The target is a cupin domain-containing protein from Kyrpidia, or possibly one domain of it: MEHHRFQMAEELTRRVAQGGPARVIQLSLPAGRVLDKHRVDAHLLAFVLRGRVVFEAFEPGGGPLTLGPAEMIAVGPGVPHRVESLEDAVLALVLVPPRVGEK

The starting binder is a nanobody, numbered sequentially rather than by an antibody scheme: QVQLQESGGGLVQAGGSLRLSCTASGRTISTDIMGWFRQAPGKDREFVAAISVTGRPLDNAGSVKGRFTISRDNAKNTVYLQMNSLKPEDTAVYYCAALRSGYISSESSYRYWGQGTQVTVSS

This is the structural model for those sequences.
């Protein structure tokens, strides 16, 4: 069993854990930080643990929308997205690699 | 007793420009996402543009892209909509609003609303 605590940190990303193929990363955003349009080759599950952000996925119905604590989004592999923190924010990111041959 | 008050509307010829202002009282809007909506006669109110707390434009309607610019002056507790290259189709009552939560372009995401200011664009 592993126990981990999410806590605002100076580094943008911090590896927290790995559960099988899934990686858990902490994202720490000081207020007003913009992570400009980018993409990852994994299923992205993003959970807001503290603070508020505006999230936008560049696909139909992908926002932009606000996310606060207890809210999450899921974005498929390769979908470009952007995040802006409205206040100091901590997110948990779960990255699940696509299966071989999955789009 | 939160109030949002729009101003700067009026009659303008097609191709002209107007700047709308929205000033808040009873609330400091510097920490709010702010949006502009408009309602033409006989139509539903539609999203126009929104701005983040940091002054970054967040979204705009495709029909106004490149022509309308949203901005804010937090020291004056005010949000602006600069409207250029106006068309008769832009004729509407324009409302400013302060976001509560949710999708930026959805009117249901906004909690506080102004009374609106009329913009009329003649041919």
């Amino acid at each position: 069993m592993e126990h981990h605590r999410f806590q605002m940190a100076e580094e943008l990303t911090r590896r927290v854990a790995q559960g099988g193929p899934a990686r858990v990363i902490q994202l720490s955003l000081p207020a007003g930080r913009v992570l400009d349009k980018h993409r990852v080759d994994a299923h992205l599950l993003a959970f807001v643990l503290r603070g508020r952000v505006v999230f936008e996925a560049f696909e139909p119905g992908g926002g932009p929308l606000t996310l606060g604590p207890a809210e999450m989004i899921a974005v498929g592999p390769g979908v470009p997205h952007r995040v802006e923190s409205l206040e100091d924010a901590v997110l948990a990111l779960v990255l699940v690699p696509p299966r071989v041959g999955e789009k | 007793q939160v109030q949002l008050q729009e101003s700067g509307g009026g009659l303008v010829q097609a191709g002209g420009s107007l700047r709308l202002s929205c000033t808040a009282s009873g609330r400091t809007i510097s920490t709010d996402i702010m949006g502009w909506f408009r309602q033409a006669p006989g139509k539903d109110r539609e999203f126009v543009a929104a701005i983040s707390v940091t002054g970054r434009p967040l979204d705009n309607a495709g029909s106004v892209k490149g022509r309308f610019t949203i901005s804010r002056d937090n020291a004056k507790n005010t949000v602006y909509l600069q409207m250029n290259s106006l068309k008769p189709e832009d004729t509407a009552v324009y409302y400013c609003a302060a976001l509560r939560s949710g999708y930026i372009s959805s009117e249901s995401s906004y909690r506080y609303w102004g009374q609106g200011t009329q913009v009329t664009v003649s041919s």

The site combines target strand residues, including Val54, Leu65, Thr66, Arg82 and Glu84, with loop residues such as Arg52, Pro64 and Leu86. All structures and binding effects here are computed, not measured. Each trial makes one replacement in the baseline, the best binder so far.

Problem. The first trial puts proline in place of Val53, a CDR2 residue resting against target Leu86. Is affinity likely to rise or fall?

Solution. It is predicted to rise, and Pro53 joins the baseline. The contacts do not explain why: proline only grazes Leu86, and binder Thr54 loses its hydrogen bond to target Glu84. Proline may stiffen the loop in a useful shape.

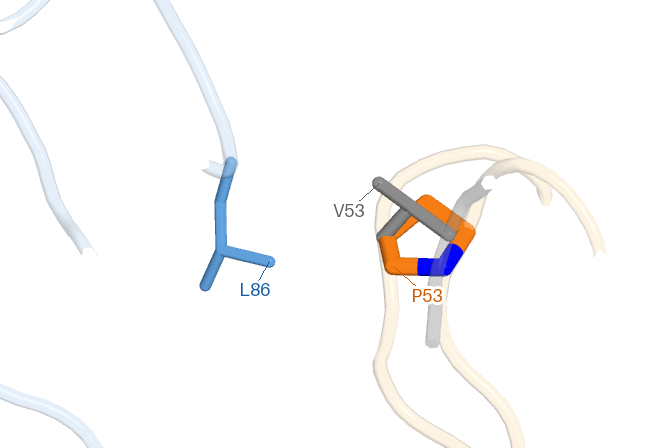
Proline in place of Val53 beside target Leu86, with the old side chain gray, the new one orange and target residues blue. Each close-up shows one of several predicted models, with close polar atoms joined by dashes; the text follows the consensus of the predictions, so the two can differ.

Problem. The binder's Pro53 lightly touches target Leu86. How does a variant with glutamate there compare with the baseline?

Solution. Its predicted affinity falls far short, although glutamate packs against Leu86 and forms a salt bridge with target Arg52. Pressing a charge against leucine, and losing proline's rigidity, may cost more than the bridge returns.

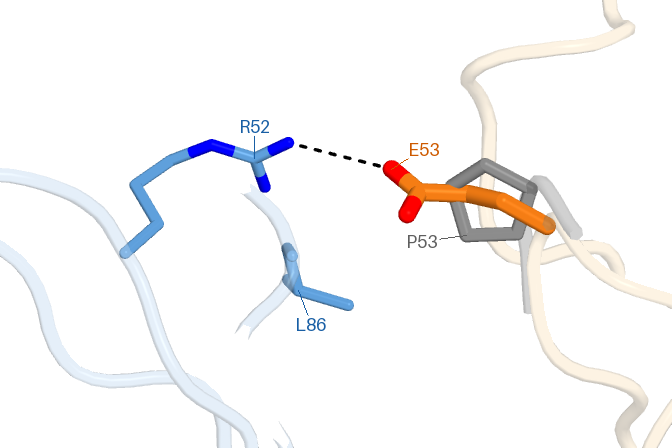
Glutamate in place of Pro53, with target Arg52 and Leu86.

Problem. In CDR3, Leu99 brushes target Arg52 and Thr66. Is binding diminished with asparagine in its place?

Solution. Yes, the predicted loss is large. Asparagine hydrogen-bonds to Thr66, and the backbone of binder Thr31 bonds to Arg52, but binder Gly102 loses one of its bonds to Thr66. The new polar group may disturb an existing pairing.

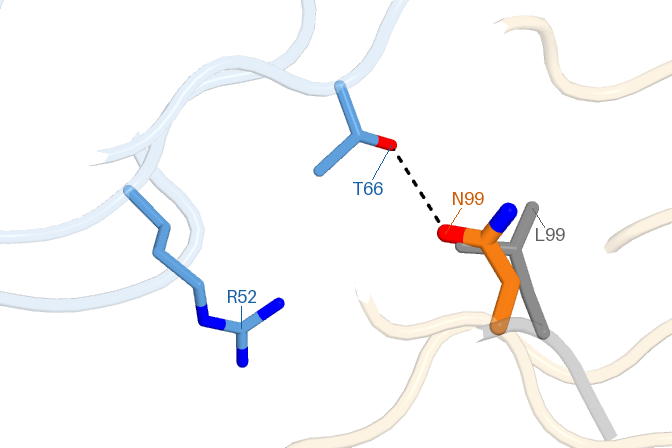
Asparagine in place of Leu99, with target Arg52 and Thr66.

Problem. In CDR2, Arg56 forms a salt bridge with target Glu84 but lies near the like charge of target Arg82. If we put asparagine in its place, do we lose affinity?

Solution. Yes, predicted affinity falls. Asparagine makes only faint contact with target Val34 and Glu84, though binder Thr54 regains its bond to Glu84. Removing the repulsion apparently cannot pay for the lost bridge when so little contact replaces it.

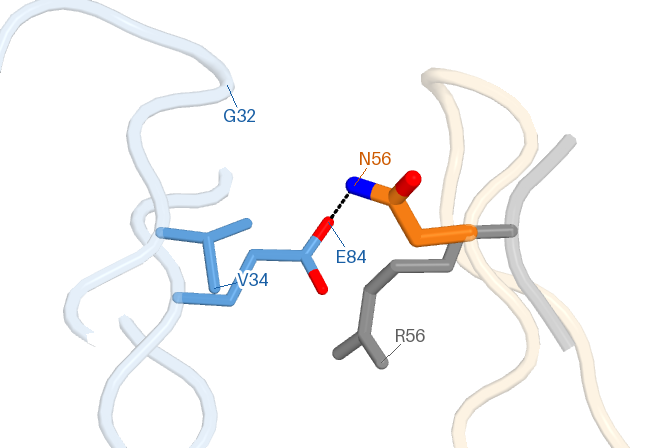
Asparagine in place of Arg56, with target Gly32, Val34 and Glu84.

Problem. In CDR1, Ile33 packs against target Leu86. What is the likely effect of tryptophan in its place?

Solution. A loss in binding is predicted. The ring settles on target Val54 instead. Binder Arg56 and Leu58 gain packing, but Asp59 leaves target Pro64, and Tyr103 loses its bond to target Gly61. The bulk probably shifts the neighboring loops.

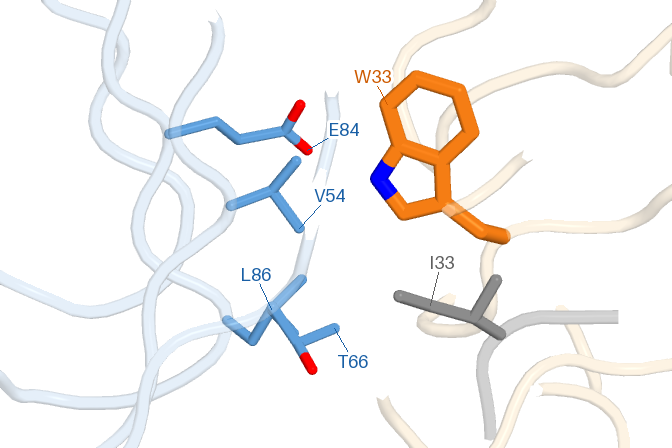
Tryptophan in place of Ile33, with target Val54, Thr66, Glu84 and Leu86.

Problem. In CDR2, Leu58 grazes target Val54, Pro64 and Glu84. Assess whether isoleucine in its place is likely to gain or lose affinity.

Solution. Neither is predicted, and leucine stays. Isoleucine packs more closely on Val54 and Pro64, but this nonpolar patch seems to suit both isomers about equally.

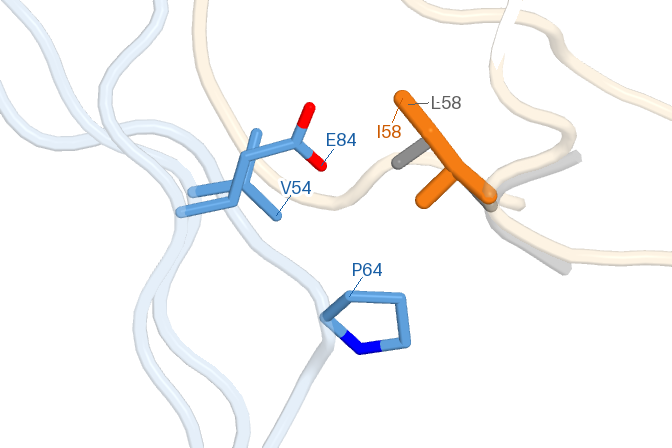
Isoleucine in place of Leu58, with target Val54, Pro64 and Glu84.

Problem. The binder's Leu99 has only slight contact with target Arg52 and Thr66. How does a variant with tyrosine there compare with the baseline?

Solution. It is predicted to bind far more weakly. Tyrosine packs on Thr66 and hydrogen-bonds to it, backbone included, while binder Ile104 gains packing on target Leu65. However, binder Gly102 loses both bonds to Thr66, and Ile33 leaves target Leu86. Like asparagine, tyrosine seems to engage Thr66 at Gly102's expense.

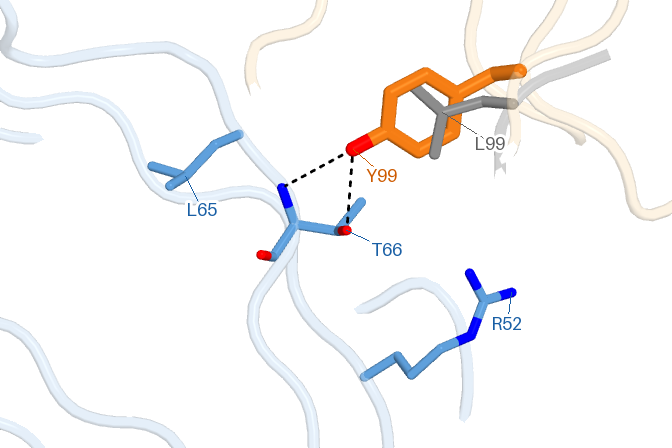
Tyrosine in place of Leu99, with target Arg52, Leu65 and Thr66.

Problem. In the baseline's CDR2, Ser52 just reaches target Glu84. Is binding diminished with arginine in its place?

Solution. Yes, sharply, in the prediction. Arginine packs and forms a salt bridge with Glu84, and binder Thr31 and Leu99 gain contacts, but the new charge sits near target Arg82. Repulsion and crowding in a serine-sized space probably outweigh the gains.

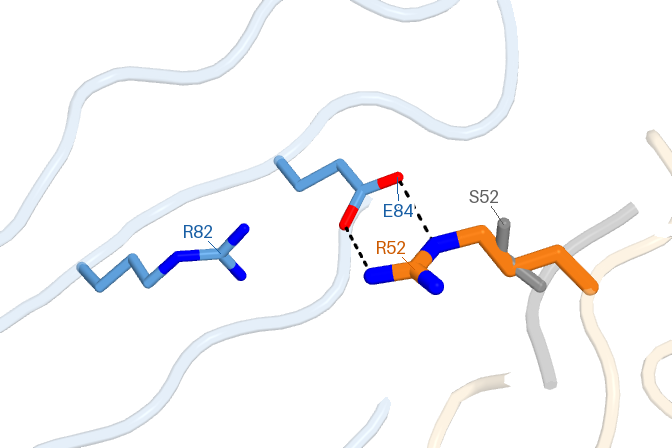
Arginine in place of binder Ser52, with target Arg82 and Glu84.

Problem. The binder's Leu58 lightly touches target Val54, Pro64 and Glu84. If we put phenylalanine in its place, do we lose affinity?

Solution. No, predicted affinity holds about level, and leucine stays. The ring packs on Val54 and Pro64, and binder Thr54 bonds to Glu84, but binder Asp59 leaves Pro64 and lies near the like charge of target Glu56. These changes may cancel.

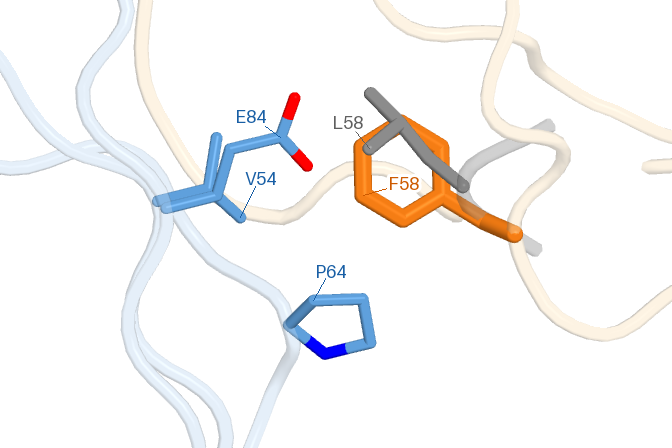
Phenylalanine in place of binder Leu58, with target Val54, Pro64 and Glu84.

Problem. The binder's Arg56 pairs with target Glu84, close to target Arg82. What is the likely effect of lysine in its place?

Solution. The predicted effect is weaker binding. Lysine packs against Arg82, and binder Leu99 against target Thr66, but the salt bridge is gone. Lysine appears to keep the cost of the positive charge without its reward.

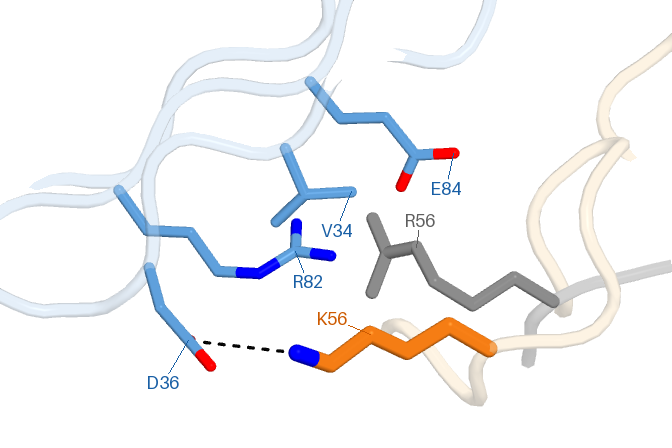
Lysine in place of Arg56, with target Val34, Asp36, Arg82 and Glu84.

Problem. In CDR3, Tyr103 packs on target Gly63 and Leu65 and hydrogen-bonds to the backbone of target Gly61. Is glycine in its place likely to gain or lose affinity?

Solution. It is expected to lose a great deal. No reliable bound arrangement emerges, so there are no new contacts to read. Deleting the ring presumably removes an anchor and loosens the loop.

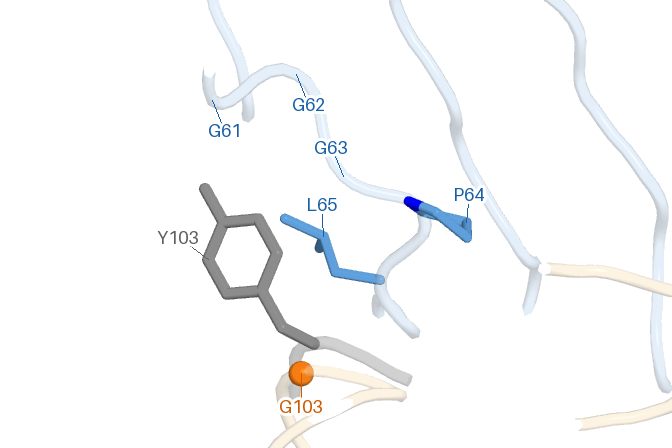
Glycine in place of Tyr103, with the target stretch from Gly61 to Leu65.

Problem. Also in CDR3, Ile104 packs on target Pro64 and shares a backbone hydrogen bond with it. How does a variant with glycine there compare with the baseline?

Solution. It falls far short in predicted affinity, and its placement on the target is uncertain. Glycine could still make the backbone bond, so a side chain is probably needed to pack and steady the segment.

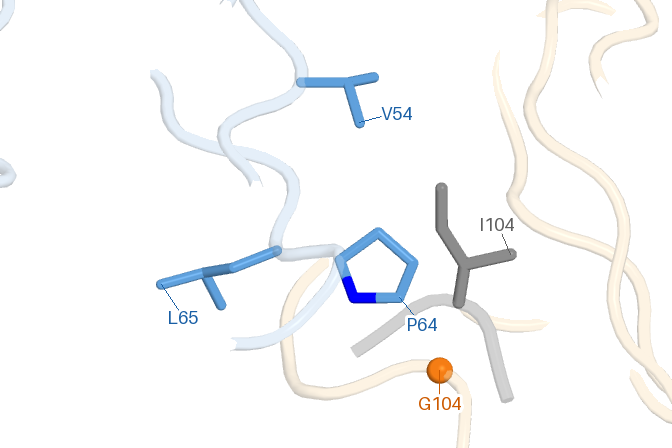
Glycine in place of Ile104, with target Val54, Pro64 and Leu65.

Problem. The binder's Asp59, in CDR2, rests on target Pro64. Is binding diminished with leucine in its place?

Solution. No, predicted binding is about the same, and aspartate stays. Leucine also rests on Pro64, suggesting that this contact depends little on charge.

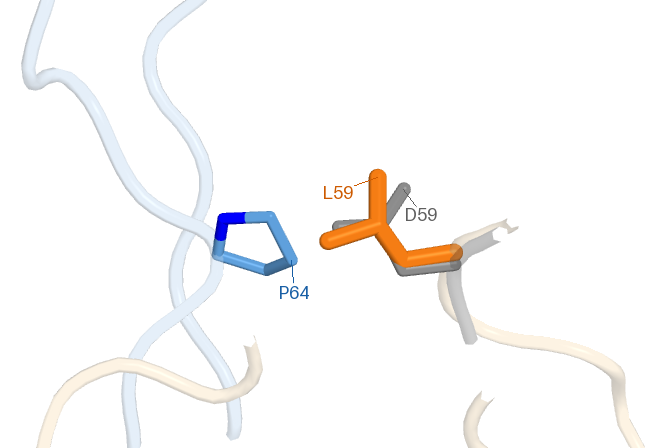
Leucine in place of Asp59, with target Pro64.

Problem. The binder's Tyr103 covers target Gly63 and Leu65 and bonds to target Gly61. If we put asparagine in its place, do we lose affinity?

Solution. Yes, predicted affinity drops steeply, and the complex cannot be modelled with confidence. A short polar side chain apparently cannot stand in for the ring's broad surface.

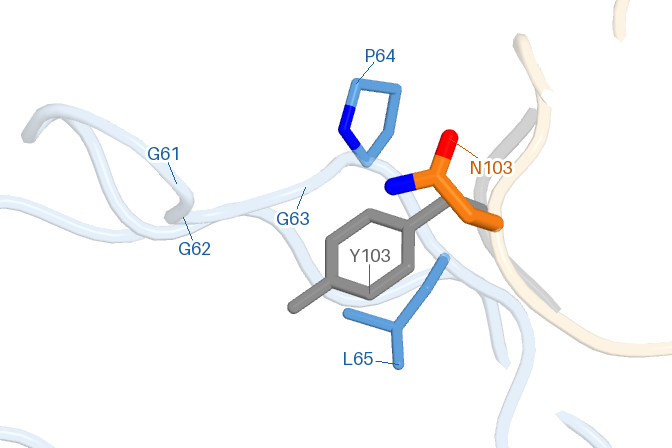
Asparagine in place of Tyr103, with the target stretch from Gly61 to Leu65.

Problem. What is the likely effect of isoleucine in place of the same Tyr103, which lies along target Gly61, Gly63 and Leu65?

Solution. A loss is predicted, though milder than with glycine or asparagine. Isoleucine skims target Pro64 and Leu65, and binder Thr54 bonds to target Glu84. Nonpolar bulk seems to help, but a flat ring probably fits this glycine-rich stretch better.

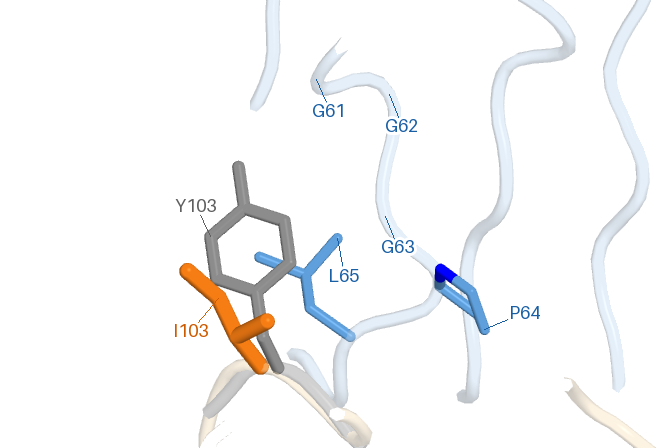
Isoleucine in place of Tyr103, with the target stretch from Gly61 to Leu65.

Problem. In CDR3, Arg100 makes only glancing contact with target Arg52. Assess whether valine in its place is likely to gain or lose affinity.

Solution. It is expected to lose affinity. Valine has no lasting contact with the target, while binder Leu99 gains packing on target Thr66. The contacts explain little here, though valine might alter the loop's shape.

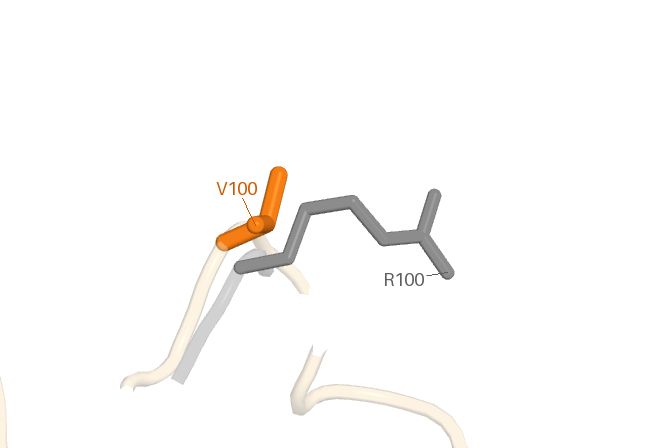
Valine in place of Arg100, with no target residue near enough to be drawn.

Problem. The binder's Arg56 is attracted to target Glu84 and sits near the positive target Arg82. How does a variant with tyrosine there compare with the baseline?

Solution. It outperforms the baseline in predicted affinity, so Tyr56 is carried forward. The ring packs on Arg82, binder Thr54 bonds to Glu84 through both backbone and side chain, and Ile33 gains packing on target Val54. The salt bridge goes, as does the bond from binder Tyr103 to target Gly61. Tyrosine probably helps by offering both packing and neutrality, whereas lysine and asparagine each offer only one.

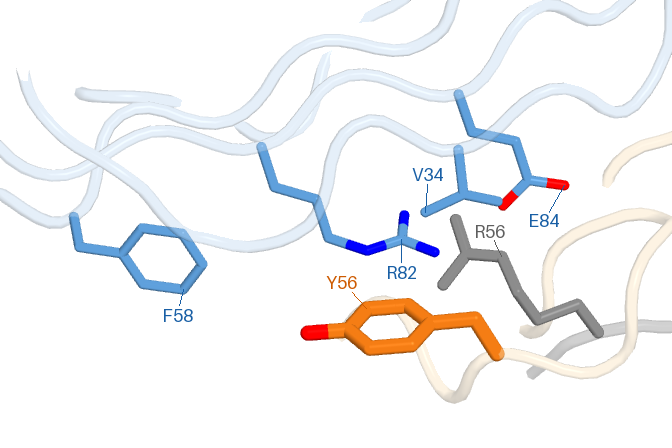
Tyrosine in place of Arg56, with target Val34, Phe58, Arg82 and Glu84.

Problem. The binder's Ile104 now packs on target Val54, Pro64 and Leu65, retaining its backbone bond to Pro64. Is binding diminished with valine in its place?

Solution. No, predicted binding is enhanced, and Val104 joins the baseline. Valine packs only on Pro64 and keeps the backbone bond, while binder Leu58 gains packing on Pro64. A slightly smaller branched side chain may let the loops settle while still providing the support that glycine lacks.

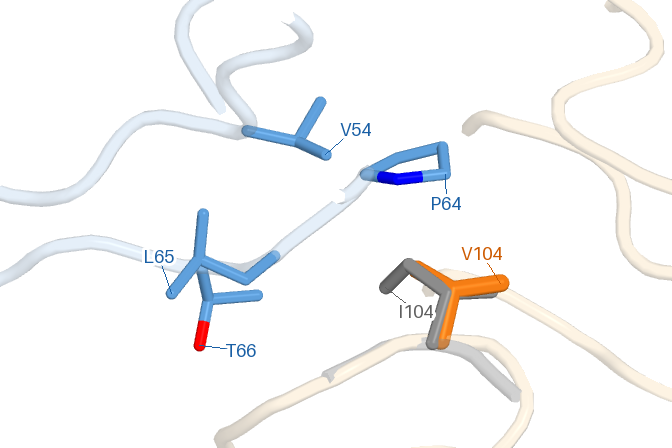
Valine in place of Ile104, with target Val54, Pro64, Leu65 and Thr66.

Problem. In CDR2, Thr54 packs on target Gly32 and Glu84 and hydrogen-bonds to Glu84 through backbone and side chain. If we put serine in its place, do we lose affinity?

Solution. No, predicted affinity is roughly kept, and threonine stays. Serine gives up the packing but preserves the bonds, suggesting that the methyl group matters little.

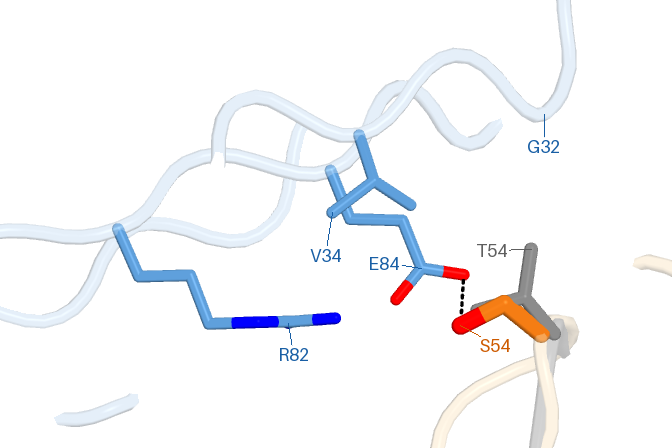
Serine in place of binder Thr54, with target Gly32, Val34, Arg82 and Glu84.

The best design carries Pro53, Tyr56 and Val104. Its interface is modelled with confidence, and it is predicted to bind far better than the starting nanobody: QVQLQESGGGLVQAGGSLRLSCTASGRTISTDIMGWFRQAPGKDREFVAAISPTGYPLDNAGSVKGRFTISRDNAKNTVYLQMNSLKPEDTAVYYCAALRSGYVSSESSYRYWGQGTQVTVSS

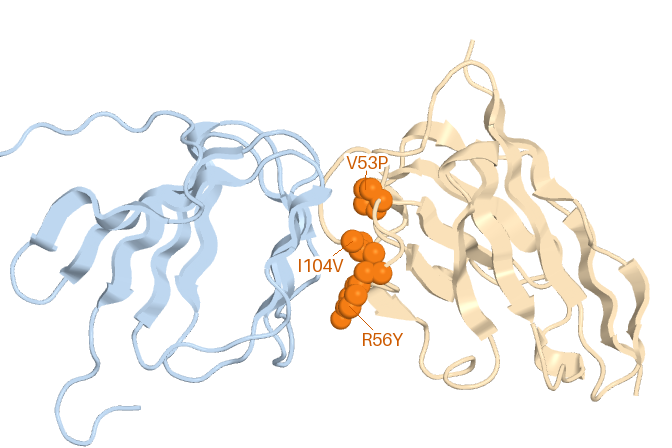
The final complex, with the target pale blue, the binder pale orange and side chains that differ from the start as orange spheres.

Against this target, the predictions favor a CDR3 that pairs backbone to backbone, binder Gly102 with target Thr66 and binder Val104 with target Pro64. Binder position 103 wants tyrosine over target Gly63 and Leu65, and 104 a compact branched side chain. Leucine at 99 and arginine at 100 are best retained.

Around target Glu84, they favor small hydroxyl side chains at binder positions 52 and 54, with tyrosine at 56 against target Arg82. Binder Pro53 and Ile33 suit the nonpolar surface at target Leu86. Binder position 58 accepts several hydrophobic shapes, and 59 takes aspartate or leucine.

The predictions disfavor added positive charge near target Arg82, glutamate against target Leu86, tryptophan at binder position 33, glycine at 103 or 104, and polar groups at 99 that displace the bonds to target Thr66. A new salt bridge or hydrogen bond is not enough to improve predicted binding if it strains the fit around it.